Biochemist: The target is a bacterial response regulatory domain-containing protein: MVLADDQQDIREFIGFALERAGYEVATAAEGAQALALLSSRPADLLITDLFMLGQQGFETIARCKAKFPETKIIVISAGNVPGMPHDFLAAVELLGVAATLRKPFDEDTLLATVRKVLSPG

The starting antibody Fv, numbered sequentially along each chain, is: VH: EVQLVESGGGVVQPGRSLRLSCAASGFTFSKSDMHWVRQAPGKGLEWVAVIKRDGDKKYYADSVKGRFTISRDNSKSTLYLQMNNLRAEDTAVYYCARNKVVVSSNTKRLRRFLEYWGQGTLVTVSS VL: QSVLTQPPSVSAAPGQKVTISCSGSSSNINIAGVSWYQQLPGTAPKLLIYDINQRASGIPDRFSGSKSGTSATLGITGLQTGDEADYYCGTDLNGGNGYVFGGGTKLTVL

The two are predicted to dock like this:
Amino acid sequence: MVLADDQQDIREFIGFALERAGYEVATAAEGAQALALLSSRPADLLITDLFMLGQQGFETIARCKAKFPETKIIVISAGNVPGMPHDFLAAVELLGVAATLRKPFDEDTLLATVRKVLSPG
Amino acid sequence: EVQLVESGGGVVQPGRSLRLSCAASGFTFSKSDMHWVRQAPGKGLEWVAVIKRDGDKKYYADSVKGRFTISRDNSKSTLYLQMNNLRAEDTAVYYCARNKVVVSSNTKRLRRFLEYWGQGTLVTVSS
Amino acid sequence: QSVLTQPPSVSAAPGQKVTISCSGSSSNINIAGVSWYQQLPGTAPKLLIYDINQRASGIPDRFSGSKSGTSATLGITGLQTGDEADYYCGTDLNGGNGYVFGGGTKLTVL
């Protein structure tokens, strides 16, 4: 799977939690790097911080869905993103992301969300 | 139901040793950093030590460095505090506490806090 | 030399509101975050608030947290005699390699 987050501490926390759970994880500090990783090696899952996607976050998710339709997407969000329309999270959910992971969250919530998204059915 | 149960407290003379235990249940012990916190009679809370989830990294308050050793046995879900060369100043109720880490809603940072506490065990160092 | 400074005591009547301050630095209030712990007489501490303003499970919404500058505040509304306790703020040090508490605030409900 690919994990995209611009904060090193958070990338390490989430990445180590996923690796300890047996997942193969590639990390990216920004959206362009995440898309490049998906282009070179398709993944089952993209986990991305909504704020890292910035003003292009909507378009980035839509482009990822179109280009990598087998890659499921989990979006990490605090809810409202500064500088975005106040319905932005609802609009992201309408793009058909597999789940949203609202802050605050711990390792158990992260892993439960990932298991649910990746389970058959 | 997270439960933390401390034991091993008692009355000891200065210069002696005591070993505290904290039995944990209701969570995956091996996934948690664990702390000892003490409270002298009539005083505030004082952090004593932490052992990280991997068991190799341990950190101590300056007041106990070189005398106290924190350890864990993940197979028994048990935390320990070996207290050597005890002093009158070490008289306190000793609590074990489970650390929790969350990805913050308020900032793009991790937050760490002591989510669950045991009921404590009293250590009295008296001649 | 406490990293976190609290008033030693506060008091208010039943039904009133009280606030308890915790003065620190940017590294603890803004970067590490602050949690609040309640210690009822003769009992162990209990987590009330984490990450400045997030209530722990089972904590009623009359307990609240906030920050301003390098100071965090615990607010308690609708005071009850059962709220008489010591209240501690606490913060993580060095990315989880230590912890520190404020000196504690004794709340009296008169």
């Amino acid at each position: 799977m690919v994990l995209a987050d611009d904060q090193q501490d958070i990338r390490e926390f989430i990445g180590f939690a996923l690796e300890r759970a047996g997942y193969e994880v590639a990390t990216a500090a920004e959206g362009a790097q995440a898309l490049a990783l998906l282009s070179s090696r398709p993944a089952d899952l993209l986990i991305t911080d909504l704020f890292m996607l910035g003003q292009q976050g909507f378009e980035t998710i839509a482009r990822c869905k179109a280009k990598f339709p087998e890659t499921k997407i989990i979006v990490i969000s605090a809810g409202n993103v500064p500088g975005m329309p106040h319905d932005f999270l609802a609009a992201v959910e309408l793009l058909g992301v597999a789940a949203t992971l609202r802050k605050p969250f711990d390792e158990d919530t992260l892993l439960a969300t990932v298991r649910k998204v990746l389970s058959p059915g | 139901e997270v439960q933390l149960v401390e034991s091993g407290g008692g009355v000891v003379q200065p210069g002696r040793s005591l070993r505290l235990s904290c039995a944990a249940s209701g969570f995956t012990f091996s996934k948690s950093d664990m702390h000892w916190v003490r409270q002298a009679p009539g005083k505030g809370l004082e952090w004593v030590a932490v052992i990280k989830r991997d068991g190799d990294k341990k950190y101590y308050a300056d007041s106990v460095k070189g005398r106290f050793t924190i350890s864990r046995d993940n197979s028994k879900s048990t935390l320990y505090l070996q207290m050597n060369n005890l002093r009158a100043e070490d008289t306190a109720v000793y609590y074990c506490a489970r650390n929790k880490v969350v990805v913050s809603s308020n900032t793009k940072r991790l937050r760490r806090f002591l989510e669950y506490w045991g009921q404590g065990t009293l250590v009295t160092v008296s001649s | 030399q406490s990293v976190l400074t609290q008033p030693p005591s506060v008091s208010a009547a039943p039904g009133q509101k009280v606030t308890i301050s915790c003065s620190g630095s940017s590294s603890n209030i803004n970067i590490a975050g602050v949690s609040w712990y309640q210690q009822l007489p003769g009992t162990a501490p209990k987590l009330l608030i984490y990450d400045i303003n997030q209530r722990a499970s089972g904590i009623p919404d009359r307990f609240s947290g906030s920050k301003s500058g390098t100071s965090a505040t615990l607010g308690i509304t609708g005071l009850q005699t059962g709220d008489e306790a010591d209240y501690y703020c606490g913060t993580d040090l060095n990315g989880g390699n230590g912890y520190v508490f404020g000196g504690g605030t004794k709340l009296t409900v008169l």

Structural biologist: Every structure and effect on binding here is computed, not measured, and reflects how a structure prediction model judges the interface.

Biochemist: With H: and L: marking the binder's heavy and light chains, and target residues unprefixed, what comes of K to Y at position H:100, V to I at H:103 and Y to T at L:50?

Structural biologist: Predicted affinity falls sharply. In the parent sequence's CDR-H3, H:K100 forms a salt bridge with D106, while H:V103 nestles among I10, F13, K103 and F105. Framework residue L:Y50 only grazes P104. The variant has no reliable pose, so lost charge pairing and crowding are just possible causes.

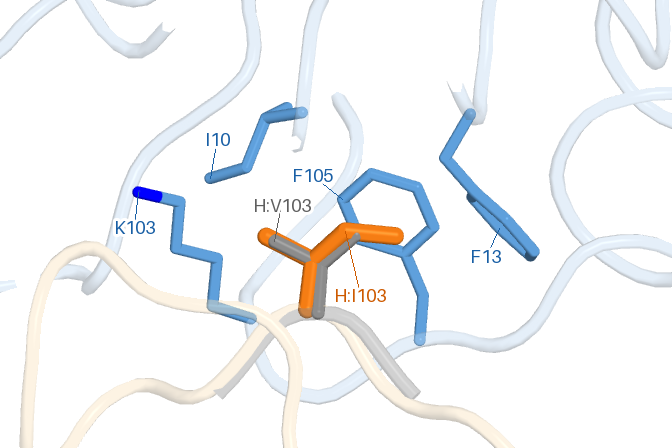
V to I at position H:103, old side chain gray and new orange, with target I10, F13, K103 and F105 in blue. Each close-up shows one of several predicted models, with close polar atoms joined by dashes; the discussion ignores those that don't recur across predictions.

Biochemist: What about V to I at position H:101, S to P at H:105 and Q to P at L:54?

Structural biologist: This variant ranks lower. H:I101 keeps the F13 contact, and H:P105 touches P104 as well as K103. However, L:54 in CDR-L2 loses P104, and H:R53 stops resting against R20. Either proline might constrain its loop unfavorably.

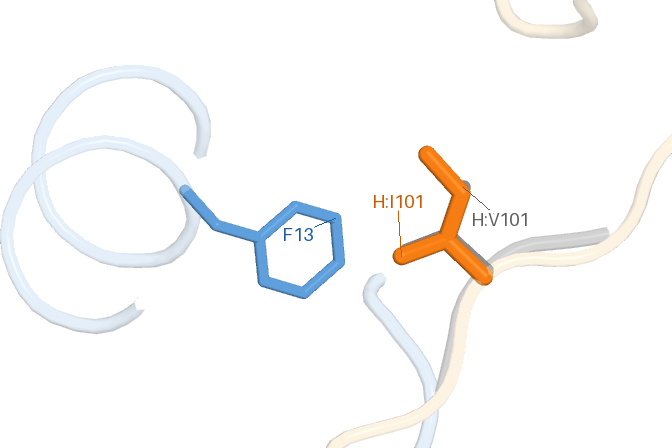
V to I at position H:101, beside target F13.

Biochemist: And K to R at position H:108 with L to E at L:93?

Structural biologist: The pair is predicted to be neutral. Arginine preserves lysine's salt bridges to D6 and D49 and its packing against Q7 and F51, but approaches the positive K103. L:93 in CDR-L3 makes no lasting contact either way, and L:Q54 loses P104.

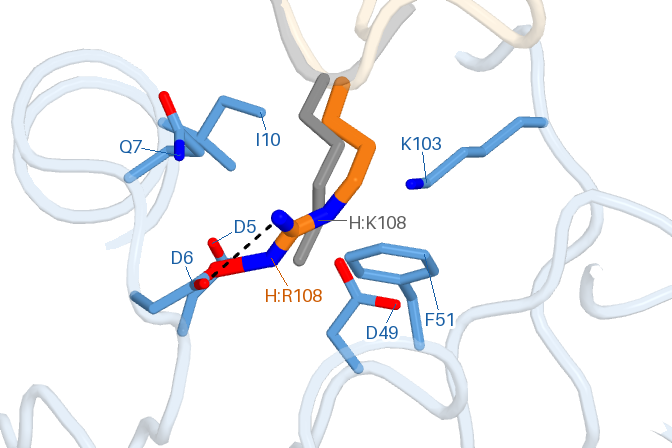
K to R at position H:108, with target D6, Q7, D49, F51 and K103.

Biochemist: How do V to A at position H:101 and V to T at H:103 fare?

Structural biologist: They are predicted to be strongly deleterious, leaving no trustworthy pose. Both valines originally touch F13. Shrinking one and making the other polar plausibly weakens that hydrophobic packing.

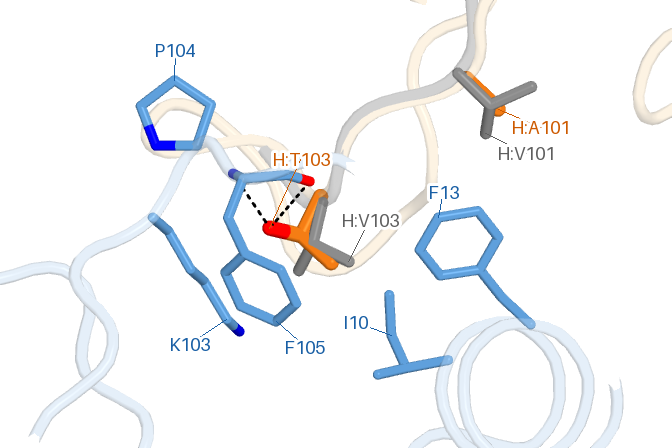
V to A at position H:101 and V to T at H:103, with target I10, F13 and F105.

Biochemist: What about V to H at position H:101 and L to Y at H:110?

Structural biologist: That ranks far lower. H:V101 and H:L110 normally share F13, with the leucine also covering D9 and I10. Bulkier, more polar rings may fit poorly against this helix, though the variant cannot be placed reliably.

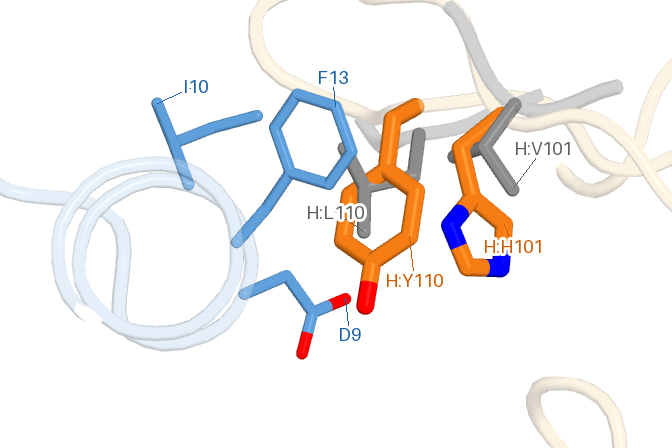
V to H at position H:101 and L to Y at H:110, with target D9, I10 and F13.

Biochemist: And V to M at position H:103 with Y to T at L:50?

Structural biologist: Predicted affinity drops steeply, and the binding mode becomes uncertain. H:V103 makes a backbone-to-backbone hydrogen bond with F105, which a longer side chain could disrupt. Removing the tyrosine near P104 may also matter.

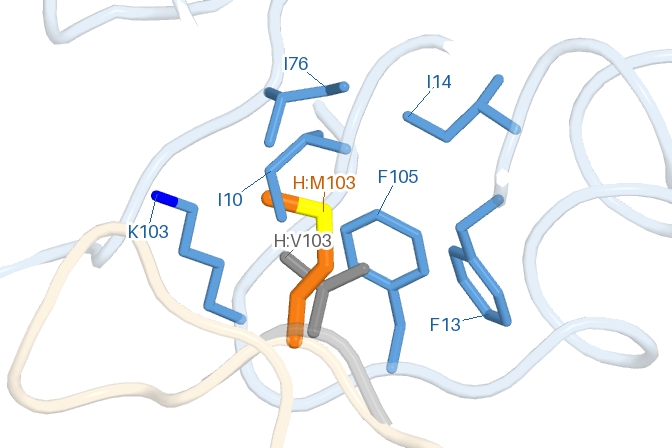
V to M at position H:103, with target I10, F13, I14, I76 and F105.

Biochemist: What follows from V to S at position H:101, T to S at H:107 and K to N at H:108?

Structural biologist: Together they are predicted to be harmless. H:S101 still meets F13, and H:107 still lacks a stable contact. H:N108 keeps Q7 but trades the salt bridges and F51 packing for hydrogen bonds to D6 and K103, which may compensate. Elsewhere, H:L110 gains a backbone hydrogen bond to D9, and L:Q54 loses P104.

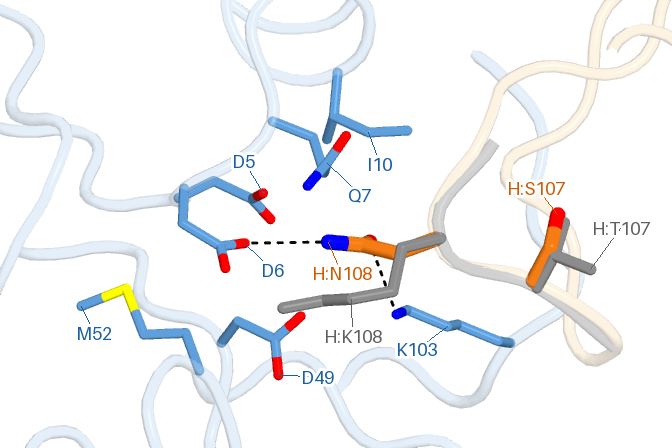
K to N at position H:108 and T to S at H:107, with target D6, Q7, D49 and K103.

Biochemist: How about K to A at position H:100 and S to D at H:104?

Structural biologist: The variant ranks much lower, without a dependable pose. Alanine cannot pair with D106, and aspartate adds negative charge where serine just brushes K103. Both could be unfavorable at a site rich in acidic residues.

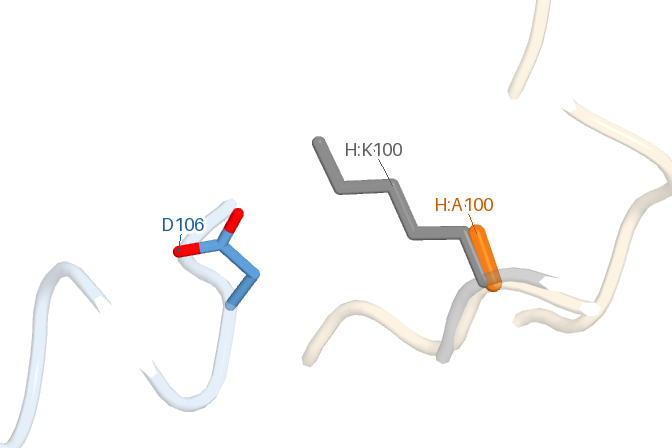
K to A at position H:100, beside target D106.

Biochemist: And K to F at position H:31, V to G at H:103 and Y to F at L:50?

Structural biologist: These are predicted to be very harmful, and no convincing complex emerges. They remove the CDR-H1 charge that pairs with D108, the valine side chain among I10, F13 and F105, and the hydroxyl of a tyrosine skimming P104. Their effects cannot be separated.

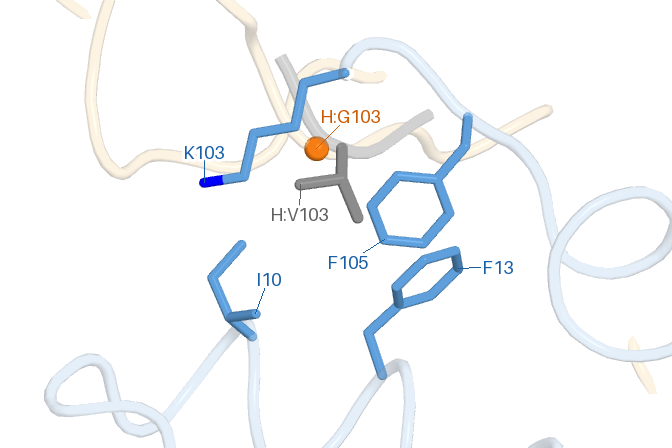
V to G at position H:103, with target I10, F13, K103 and F105.

Biochemist: What about K to R at position H:108 with I to V at L:29?

Structural biologist: Predicted affinity rises, and this variant replaces the starting design as the parent sequence. The contacts do not explain why. H:R108 retains D6 and F51 but here loses D49 and Q7, H:R53 loses its R20 packing, and L:29 in CDR-L1 has no consistent contact before or after. The earlier arginine variant shows no gain, so neither substitution earns the credit alone.

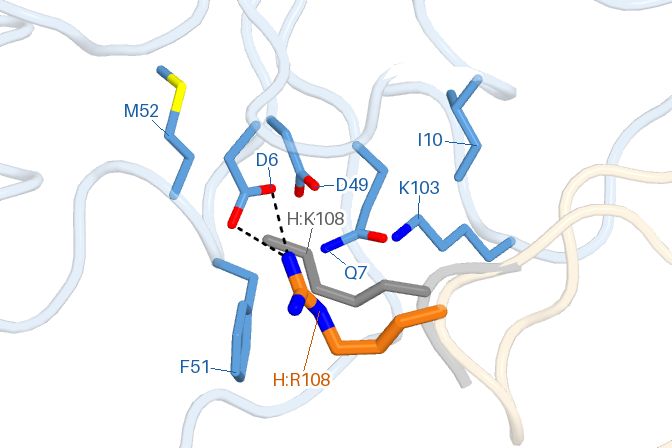
K to R at position H:108, with target D6, Q7, D49 and F51.

Biochemist: How do G to I at position L:33, I to A at L:52 and L to E at L:93 fare?

Structural biologist: The combination is predicted to be beneficial, and all three join the parent sequence. They lie in CDR-L1, L2 and L3 respectively, and neither old nor new residues steadily touch the target. An indirect effect on loop positioning is conceivable.

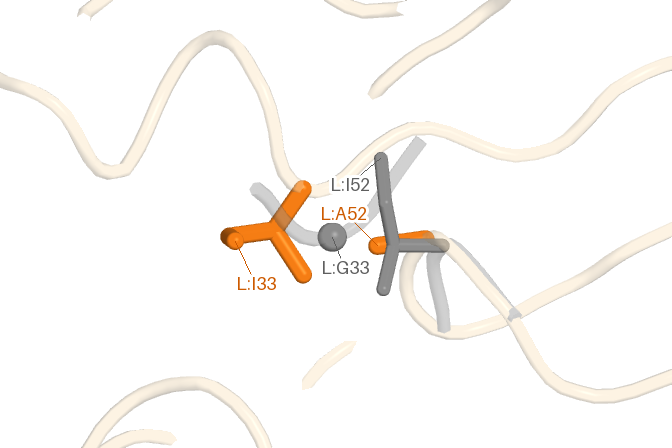
G to I at position L:33 and I to A at L:52, with no target residue close enough to draw.

Biochemist: And V to I at position H:101 with N to D at L:30?

Structural biologist: Predicted affinity holds about level. Isoleucine rests on F13 as valine does, suggesting its extra carbon adds little. Neither residue at L:30 engages the target consistently.

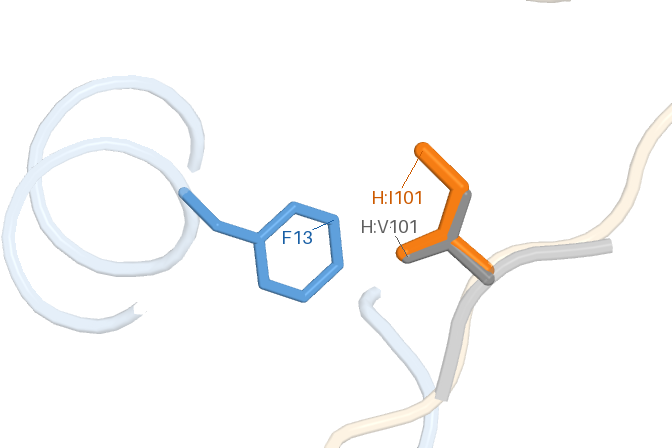
V to I at position H:101, with target F13.

Biochemist: What of D to S at position H:54, N to D at L:30 and A to G at L:32?

Structural biologist: They are predicted to be neutral. These CDR-H2 and CDR-L1 positions have no persistent target contacts before or after, which may explain the tolerance.

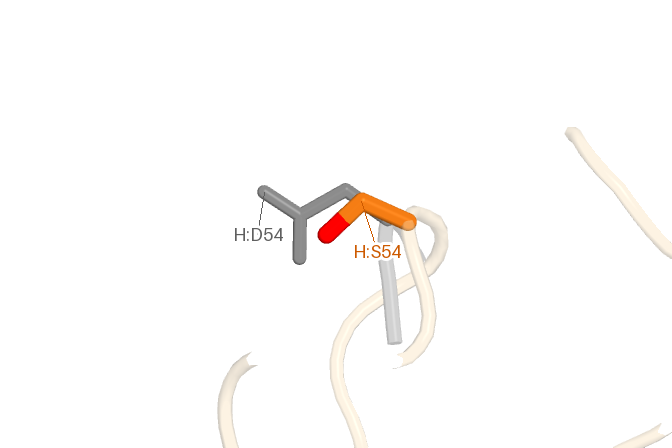
D to S at position H:54, with no target residue near enough to show.

Biochemist: How about V to I at position H:101 with N to T at L:97?

Structural biologist: It ranks alongside the parent sequence. The F13 contact persists, and L:97 in CDR-L3 still has no regular target partner. New packing of H:K31 against R20 and H:V102 against D106 brings no evident advantage.

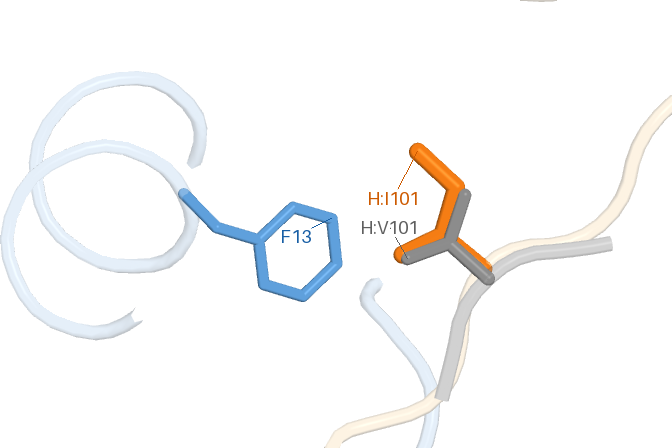
V to I at position H:101, next to target F13.

Biochemist: And S to T at position H:104, R to W at H:108 and R to K at H:109?

Structural biologist: Predicted affinity falls a long way, and the pose is unresolved. In the parent sequence, H:R108 now bridges D6 and D49 and lies against Q7 and F51, H:R109 hydrogen-bonds to Q7, and H:S104 grazes K103 and P104. Tryptophan may be too bulky and nonpolar where lysine, arginine and asparagine fit, but the other substitutions could contribute.

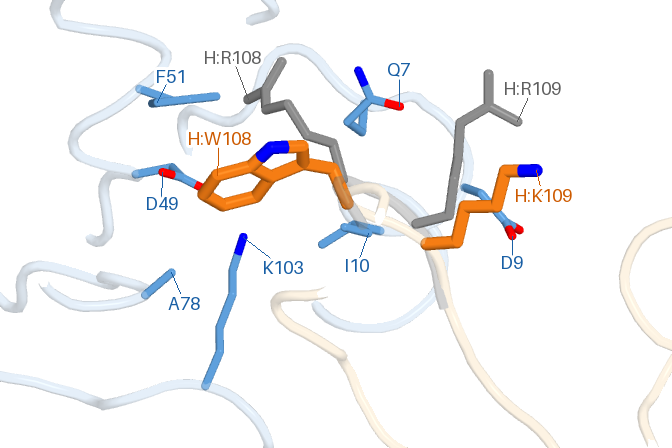
R to W at position H:108 and R to K at H:109, with target Q7, D49, F51 and K103.

Biochemist: What about R to S at position H:111 with N to D at L:30?

Structural biologist: The ranking is essentially unchanged, so the parent sequence stays. Neither position holds a stable target contact in either form, although H:V102 gains packing against D106.

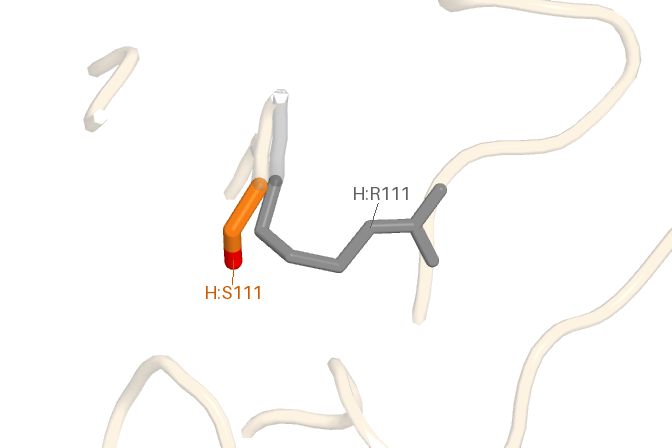
R to S at position H:111, with no target residue within drawing range.

Biochemist: Which design ranks highest overall?

Structural biologist: The one carrying K to R at position H:108, I to V at L:29, G to I at L:33, I to A at L:52 and L to E at L:93. It ranks far above the start, with a confidently predicted interface: VH: EVQLVESGGGVVQPGRSLRLSCAASGFTFSKSDMHWVRQAPGKGLEWVAVIKRDGDKKYYADSVKGRFTISRDNSKSTLYLQMNNLRAEDTAVYYCARNKVVVSSNTRRLRRFLEYWGQGTLVTVSS VL: QSVLTQPPSVSAAPGQKVTISCSGSSSNVNIAIVSWYQQLPGTAPKLLIYDANQRASGIPDRFSGSKSGTSATLGITGLQTGDEADYYCGTDENGGNGYVFGGGTKLTVL

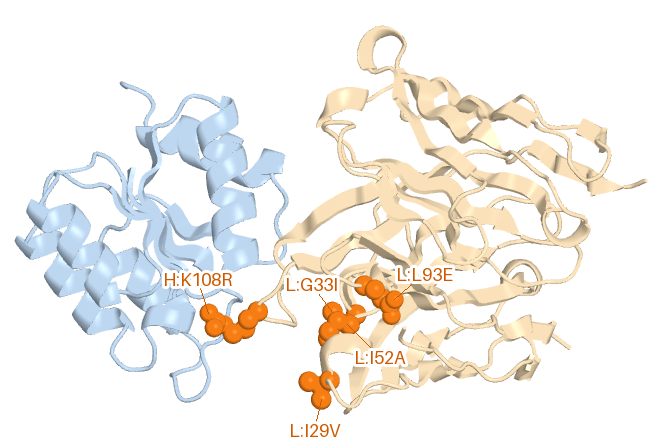
The whole final complex, target pale blue and binder pale orange, with side chains that differ from the start as orange spheres.

Biochemist: So what does this target want from a binder?

Structural biologist: The predictions favor a CDR-H3 that lays aliphatic side chains over I10, F13, P104 and F105, using valines at H:101 to H:103 and leucine at H:110, with a backbone hydrogen bond from H:103 to F105. Every variant replacing H:V103 ranks far lower, whereas H:101 can accept serine or isoleucine in some combinations.

Around that patch, they favor positive residues facing acidic ones: H:K31 with D108, H:R53 with E107, H:K100 with D106, and H:R108 with D6 and D49, although a hydrogen-bonding asparagine is tolerated at H:108. Light-chain loop positions outside the contact surface also merit exploring.

They disfavor combinations that remove the charge at H:100 or put rings at H:101, H:108 or H:110, and, less strongly, the one with prolines at H:105 and L:54. Because every variant changes several residues, each of these preferences remains an inference.